Student: The target is a transcription antitermination regulator from Mycobacteriaceae.

Target sequence: MSEAVAEISEARSGIEQAKGMLMLIYRIGEDAAFELLRWRSQETNTRLKSLAQQLVKDFLELDYHEQLPHRSVYDRLLLTAHLRADS

Starting minibinder: SDKIAKLLKKASKTTNPKELRKLVRALNKEMEKLAKELKKIKDKKSKKFKKLRKEAKKYYDEFRHIVFKNIKYLEKKDRKRIEKTKLKILDEI

A model of the two together, with the target as the first chain:
Amino acid sequence: MSEAVAEISEARSGIEQAKGMLMLIYRIGEDAAFELLRWRSQETNTRLKSLAQQLVKDFLELDYHEQLPHRSVYDRLLLTAHLRADS
Amino acid sequence: SDKIAKLLKKASKTTNPKELRKLVRALNKEMEKLAKELKKIKDKKSKKFKKLRKEAKKYYDEFRHIVFKNIKYLEKKDRKRIEKTKLKILDEI
Repeated sequence: MSEAVAEISEARSGIEQAKGMLMLIYRIGEDAAFELLRWRSQETNTRLKSLAQQLVKDFLELDYHEQLPHRSVYDRLLLTAHLRADS
Repeated sequence: SDKIAKLLKKASKTTNPKELRKLVRALNKEMEKLAKELKKIKDKKSKKFKKLRKEAKKYYDEFRHIVFKNIKYLEKKDRKRIEKTKLKILDEI
């Protein structure tokens, strides 16, 4: 697989992962989840790929024991991920 | 309280983007008011504060769902105002 194809495949994997997590967390459809990512990407001038990868990392690194955090925790991560993401 | 509940019910049923945007703008103003009310209460352990915060969490969760479900129908300026409001109310709940 060419370098360009590999990079596109990795970018799409992270975006699809973030979409799936957002769909579950917020109980929204696939199109709405993608539009959330696009909104944050455009609003913060952060590459969609970088934002999605950072969100997946942030969500997986949340510290909890028996219950998932309240959605407000995810809201804060969603709104601030650009500050942690690679440009 | 009753105003927010009525707005949420209307927004959840509306399919017209123009009407949705009007309802979201009205809801966003109410969320700003709720955040201010929470901030005014100095005793964060009081029964009054705890009751208002629980109510605010409920309404905020419903509001967020409406916004996120319909984000593509909202204008950029509305998205910016909503982001600011969300950050303010998240600090209080």

Tutor: All structures here are computed, and every statement about binding rests on a prediction for the interface rather than a measurement.

Student: What happens if the binder takes aspartate 61 to asparagine, lysine 72 to arginine, glutamate 83 to alanine and lysine 86 to methionine?

Tutor: This mutant is predicted to stabilize the complex and becomes the incumbent. On binder helix 4, Glu83 pairs with target Arg40 but sits near the like-charged target Glu43, whereas Ala83 rests against target Trp39. Met86 settles onto target Leu79, which the lysine only grazes. On helix 3, Asn61 loses a hydrogen bond to target His70, Arg72 keeps the contact with target Glu35, and Phe68 now reaches Trp39 too. Better nonpolar packing plausibly outweighs the lost polar bonds.

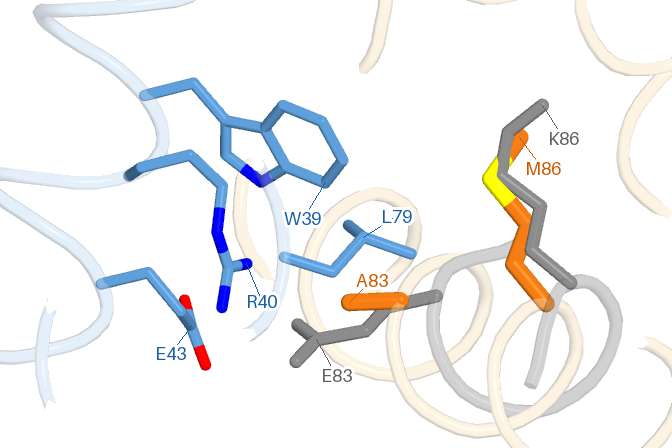
Glutamate 83 to alanine and lysine 86 to methionine, with old side chains gray, new ones orange, and target Trp39, Arg40, Glu43 and Leu79 blue. Each close-up shows one of several predicted models, with close polar atoms joined by dashes; a bond that most other predictions lack is treated as absent in the text.

Student: From there, what about glutamate 19 to isoleucine, tyrosine 60 to methionine, asparagine 61 to aspartate and histidine 65 to tyrosine?

Tutor: Together they are predicted to stabilize the complex, so all four carry forward. The restored Asp61 regains its bond to target His70. Met60 gives up the tyrosine's hydrogen bond and packing with target Asp75, Tyr65 brushes target Tyr26 and Arg27, and Ile19 lies off the interface. With gains and losses mixed, the contacts give no clear cause.

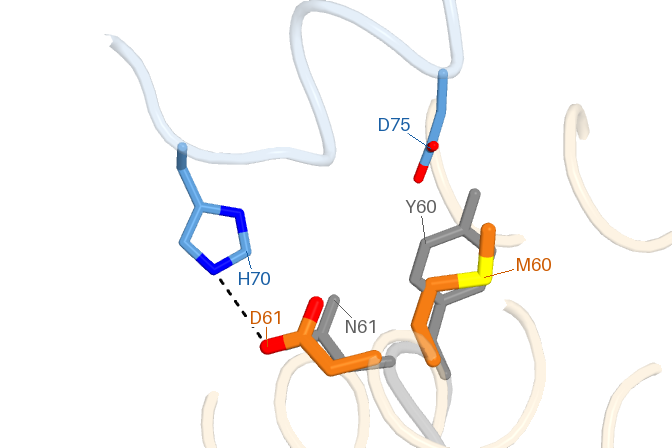
Tyrosine 60 to methionine and asparagine 61 to aspartate, beside target His70 and Asp75.

Student: And phenylalanine 68 to glutamate, lysine 69 to arginine, arginine 72 to tyrosine and leucine 90 to tyrosine?

Tutor: They are predicted to destabilize the complex severely, and no reliable binding arrangement emerges. In the incumbent, Phe68 nestles among target Tyr26, Leu36, Trp39 and Leu78, where a charged group would probably be costly to bury. Also at stake are Arg72's salt bridge to target Asp31 and Leu90's fit against target Ser72, Asp75 and Arg76.

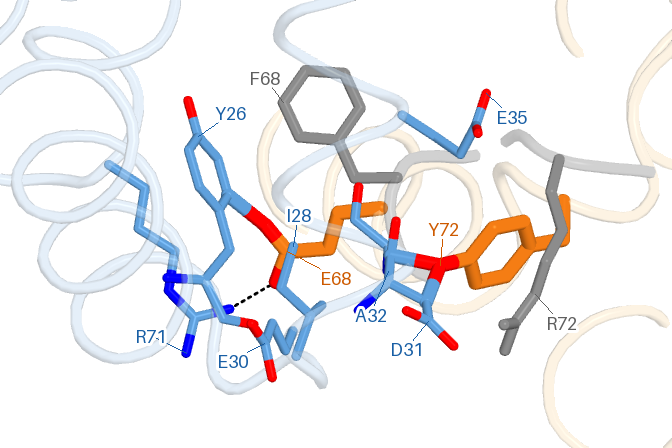
Phenylalanine 68 to glutamate and arginine 72 to tyrosine, with target Tyr26, Asp31 and Glu35 among the residues drawn.

Student: How about leucine 34 to phenylalanine, arginine 64 to alanine, alanine 83 to threonine and methionine 86 to leucine?

Tutor: Predicted stability is essentially unchanged, and the incumbent stays. Ala64 forfeits the arginine's salt bridge to target Asp75 and its packing on target Tyr26 and Arg71, but also removes a positive charge near Arg71. Binder Met60 and Phe68 close in on Asp75, perhaps compensating. Leu86 still covers target Leu79, Thr83 only skims target Trp39, and Phe34 makes no lasting contact.

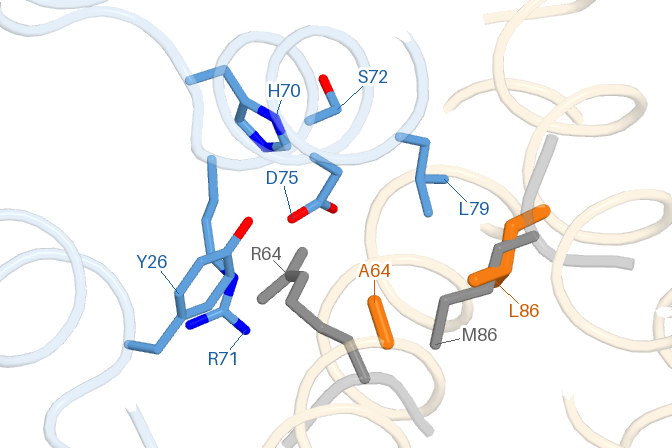
Arginine 64 to alanine and methionine 86 to leucine, near target Tyr26, Arg71, Asp75 and Leu79.

Student: Suppose we take arginine 64 to phenylalanine, phenylalanine 68 to histidine, lysine 80 to tyrosine and aspartate 91 to serine.

Tutor: A large destabilization is predicted, with no trustworthy placement of the binder. Histidine is smaller and more polar than phenylalanine, so it may suit the target's hydrophobic patch poorly. The mutant also removes the charges that pair with target Asp75 and Arg76, and the lysine beside target Glu43.

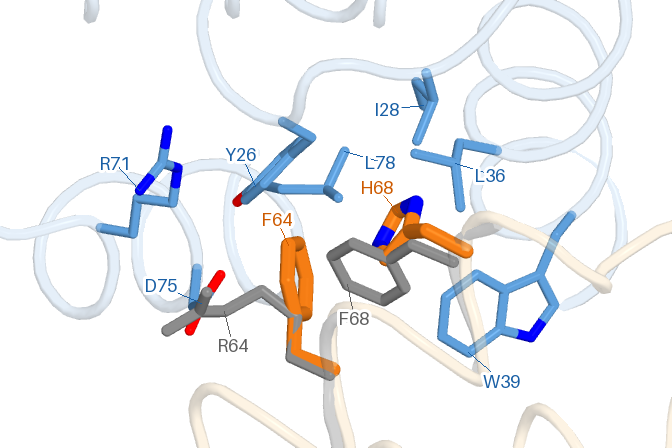
Arginine 64 to phenylalanine and phenylalanine 68 to histidine, laid onto the earlier design's pose near target Tyr26, Leu36, Trp39 and Asp75.

Student: What of phenylalanine 68 to tyrosine, isoleucine 71 to tyrosine, arginine 79 to glutamine and lysine 80 to tryptophan?

Tutor: These are predicted to destabilize the complex greatly. The binder docks differently, with Trp80 against target Ile28 and Ala32 and the other new residues out of steady contact. In the incumbent, binder Phe68, Ile71 and Arg79 all lean on target Trp39, and that cluster may have no room for two tyrosines.

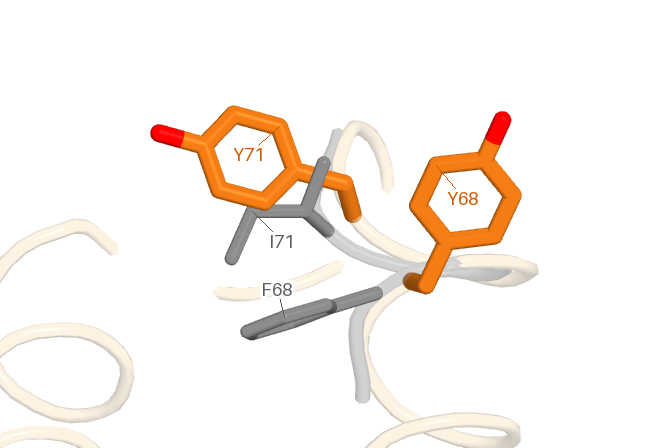
Phenylalanine 68 to tyrosine and isoleucine 71 to tyrosine, with the old binder laid onto the new pose and no target residue near enough to draw.

Student: What about methionine 60 to isoleucine, aspartate 61 to glycine, arginine 79 to phenylalanine and aspartate 91 to serine?

Tutor: The prediction is a sharply destabilized complex. Phe79 spreads over target Leu36, Trp39 and Arg40, but binder Phe68 and Ala83 lose Trp39, so the new ring may displace its neighbors. The bonds to target His70 and Arg76 vanish, Ile60 makes no steady contact, and glycine tends to loosen a helix.

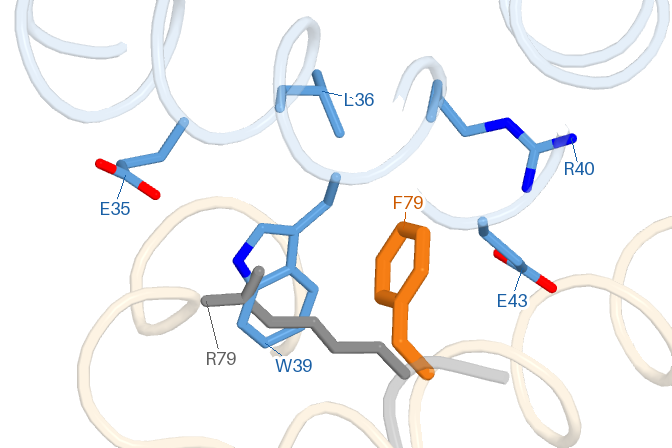
Arginine 79 to phenylalanine, facing target Leu36, Trp39 and Arg40.

Student: And aspartate 61 to histidine, arginine 64 to asparagine, histidine's replacement tyrosine 65 to tryptophan, and arginine 79 to tryptophan?

Tutor: This set is predicted to destabilize the complex heavily. His61 bonds to target Arg71 instead of His70, and Asn64 offers target Asp75 only a hydrogen bond in place of a salt bridge and packing. Trp65 lies on target Arg27, and Trp79 on target Trp39 and Glu43. Every new residue finds a partner, so the contacts hardly explain the size of the loss.

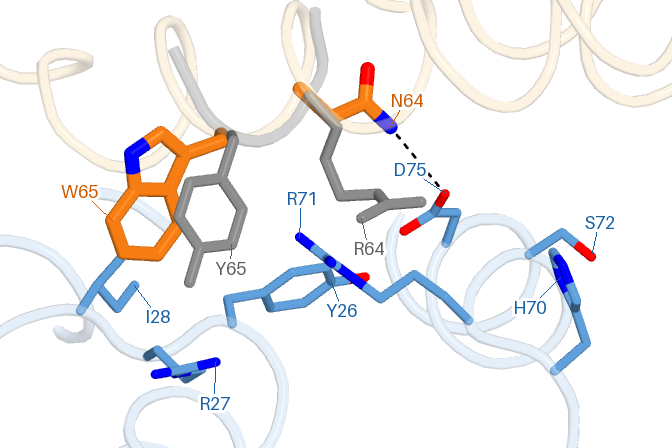
Arginine 64 to asparagine and tyrosine 65 to tryptophan, near target Tyr26, Arg27, Arg71 and Asp75.

Student: How do isoleucine 71 to histidine, arginine 79 to lysine and methionine 86 to valine fare?

Tutor: They are predicted to destabilize the complex markedly. Binder Ile71 fits against target Glu35, Leu36 and Trp39. His71 bonds to the backbone of target Ala32 and Leu36 but leaves Trp39, as does binder Phe68. Lys79 and Val86 keep their predecessors' partners, so I suspect the thinner cover over that tryptophan.

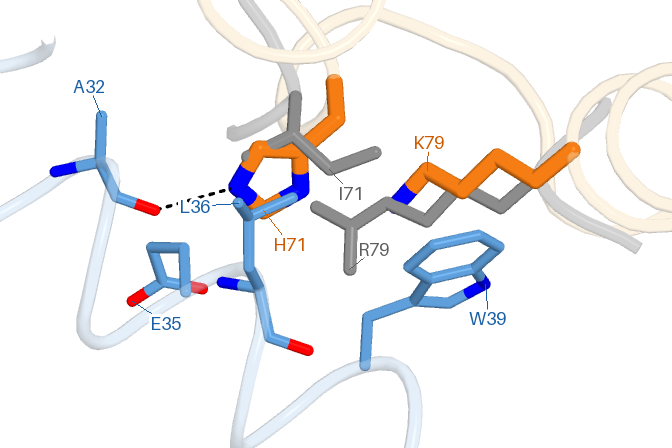
Isoleucine 71 to histidine and arginine 79 to lysine, beside target Ala32, Glu35, Leu36 and Trp39.

Student: Consider leucine 20 to isoleucine, methionine 60 to phenylalanine, aspartate 61 to serine and arginine 64 to alanine.

Tutor: Here the complex is predicted to be strongly destabilized. Phe60 presses on target Ser72 and Asp75, Ser61 bonds to target Arg71 rather than His70, and binder Leu90 slips off Asp75. Ile20 is away from the target. Ala64 again loses the salt bridge, but since an earlier mutant tolerates that, the other substitutions or their combination probably matter.

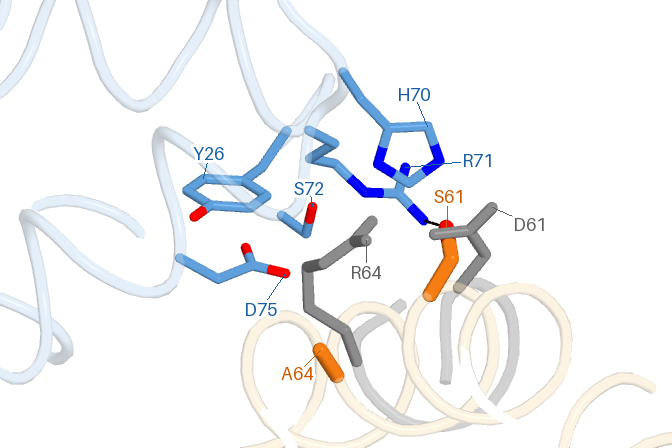
Arginine 64 to alanine and aspartate 61 to serine, near target His70, Arg71 and Asp75.

Student: What about methionine 60 to histidine, aspartate 61 to serine, arginine 64 to aspartate and leucine 87 to methionine?

Tutor: The mutant is predicted to destabilize the complex. Asp64 forms a salt bridge with target Arg71 but crowds target Asp75 with a like charge, plausibly a poor trade. His60 bonds to Asp75, Ser61 again switches from target His70 to Arg71, and Met87 extends from target Leu79 to Thr80.

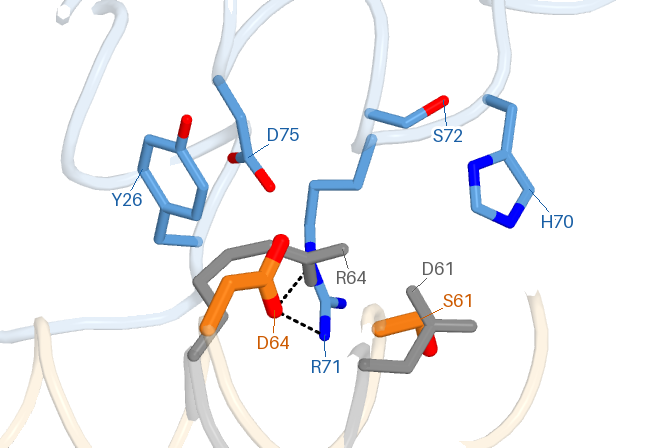
Arginine 64 to aspartate and aspartate 61 to serine, beside target His70, Arg71 and Asp75.

Student: And serine 1 to methionine, isoleucine 41 to proline, methionine 60 to tyrosine and isoleucine 82 to threonine?

Tutor: Destabilization is the predicted result. Tyr60 recovers its hydrogen bond and packing with target Asp75, and binder Leu87 gains target Thr80, but binder Ile71 loses target Leu36. The other substituted positions have no steady target contact, so any effect of theirs may run through the binder's fold.

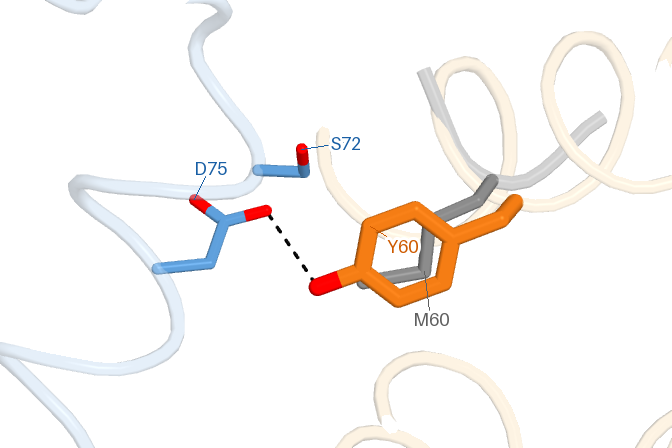
Methionine 60 to tyrosine, next to target Ser72 and Asp75.

Student: What comes of phenylalanine 68 to methionine, arginine 72 to lysine, arginine 79 to glutamate and leucine 87 to isoleucine?

Tutor: They are predicted to destabilize the complex drastically, leaving no dependable structure to inspect. The ring at binder position 68 is gone, and Glu79 would bring a negative charge near target Trp39 and its acidic neighbors. Either could matter more than the two conservative substitutions.

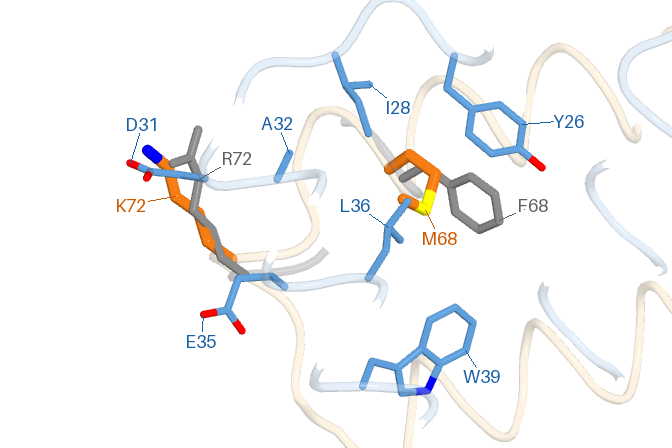
Phenylalanine 68 to methionine and arginine 72 to lysine, laid onto the earlier design's pose near target Tyr26, Asp31, Leu36 and Trp39.

Student: How about arginine 64 to tyrosine, phenylalanine 68 to methionine and lysine 80 to glutamate?

Tutor: A steep destabilization is predicted. Met68 touches the same target residues as the phenylalanine, though a flexible chain may fill the space less well. Tyr64 lies against target Tyr26, Asp75 and Leu79 without a salt bridge, and Glu80 likely repels target Glu43.

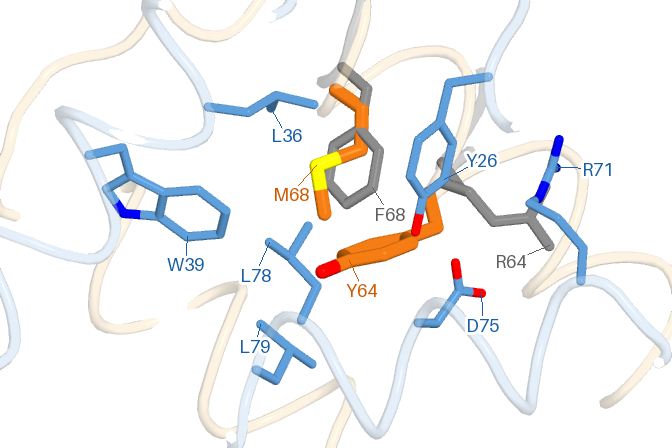
Phenylalanine 68 to methionine and arginine 64 to tyrosine, among target Tyr26, Leu36, Trp39, Asp75 and Leu78.

Student: What about phenylalanine 63 to tyrosine, glutamate 75 to aspartate and threonine 85 to isoleucine?

Tutor: This trio is predicted to stabilize the complex, making a new incumbent. None of these binder residues holds a steady target contact, before or after. Elsewhere, binder Ile82 gains target Trp39, Met86 gains target Asp75, and Arg64's charge no longer sits so close to target Arg71. I infer an indirect adjustment of how the helices seat.

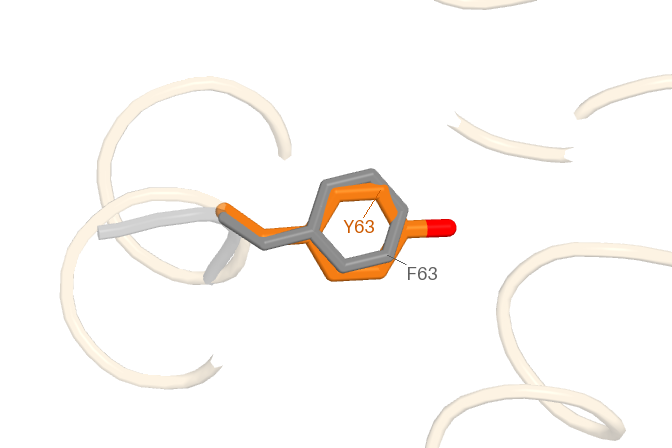
Phenylalanine 63 to tyrosine, with no target residue near enough to draw.

Student: On that incumbent, what of arginine 64 to lysine, phenylalanine 68 to leucine, arginine 72 to glutamine and lysine 80 to tyrosine?

Tutor: They are predicted to destabilize the complex substantially. Lys64 keeps the salt bridge to target Asp75 but loses target Tyr26 and Arg71, while the smaller Leu68 falls short of target Leu78. Gln72 and Tyr80 still touch target Glu35 and Glu43, respectively, but without a complementary charge.

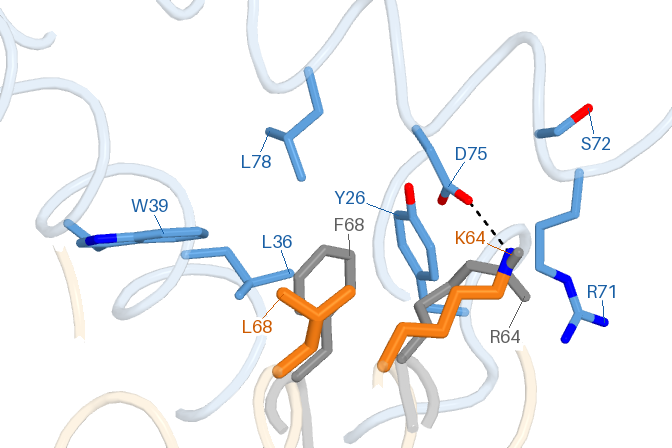
Phenylalanine 68 to leucine and arginine 64 to lysine, near target Tyr26, Trp39, Asp75 and Leu78.

Student: And phenylalanine 68 to leucine, arginine 72 to lysine, alanine 83 to valine and aspartate 91 to asparagine?

Tutor: This combination is predicted to destabilize the complex. Leu68 misses target Trp39 and Leu78, and binder Ile82 also leaves Trp39. Asn91 reduces the salt bridge with target Arg76 to a hydrogen bond. Lys72 stays on target Glu35 and Val83 adds target Leu79, apparently too little to compensate.

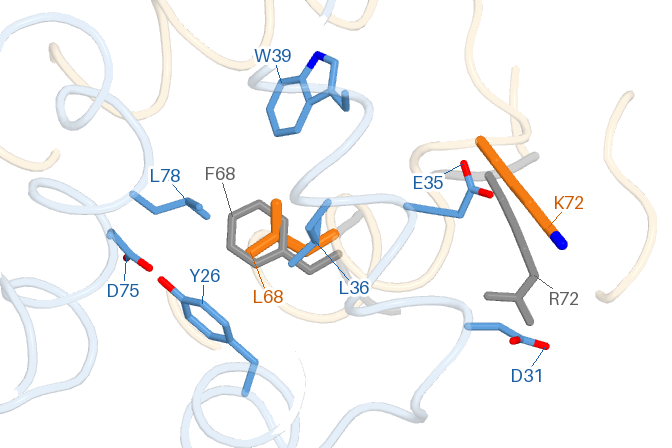
Phenylalanine 68 to leucine and arginine 72 to lysine, near target Glu35, Leu36, Trp39 and Leu78.

Student: Which design comes out best?

Tutor: The incumbent that gains Tyr63, Asp75 and Ile85 while keeping Ile19, Met60, Tyr65, Arg72, Ala83 and Met86. It has a confidently modelled interface and is predicted to form a far more stable complex than the starting design.

Final sequence: SDKIAKLLKKASKTTNPKILRKLVRALNKEMEKLAKELKKIKDKKSKKFKKLRKEAKKYMDEYRYIVFKNIRYLDKKDRKRIAKIMLKILDEI

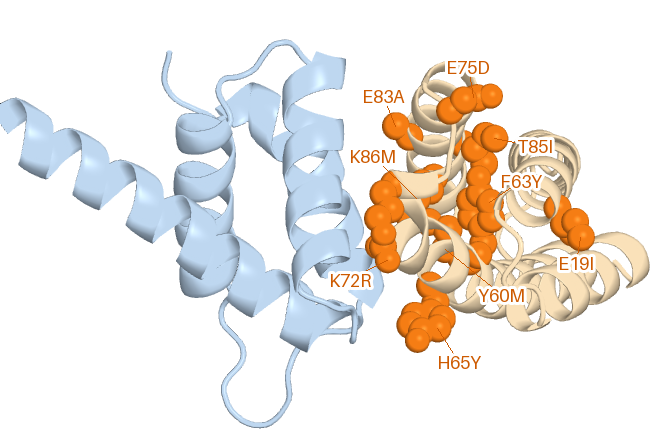
The whole final complex, with the target pale blue, the binder pale orange and side chains that differ from the start as orange spheres.

Student: So what does this target want from a binder?

Tutor: The predictions favor close nonpolar packing from binder helices 3 and 4. Phe68 fills the patch of target Tyr26, Leu36, Trp39 and Leu78. Binder Ile71, Arg79, Ile82 and a small Ala83 surround Trp39, Met86 and Leu87 cover target Leu79, and Leu90 lies along target Ser72, Asp75 and Arg76.

Around that core, they favor complementary charges: binder Arg72 by target Glu35, Lys80 by target Glu43, Asp91 with target Arg76, and Arg64 with target Asp75, although one mutant manages without Arg64.

They disfavor replacing binder Phe68, Ile71 or Arg79, and putting acids beside target Glu43 or Asp75. Extra hydrogen bonds or bigger rings do not reliably make up for disturbed packing. Since the substitutions always come in groups, these preferences are inferences from the overall pattern.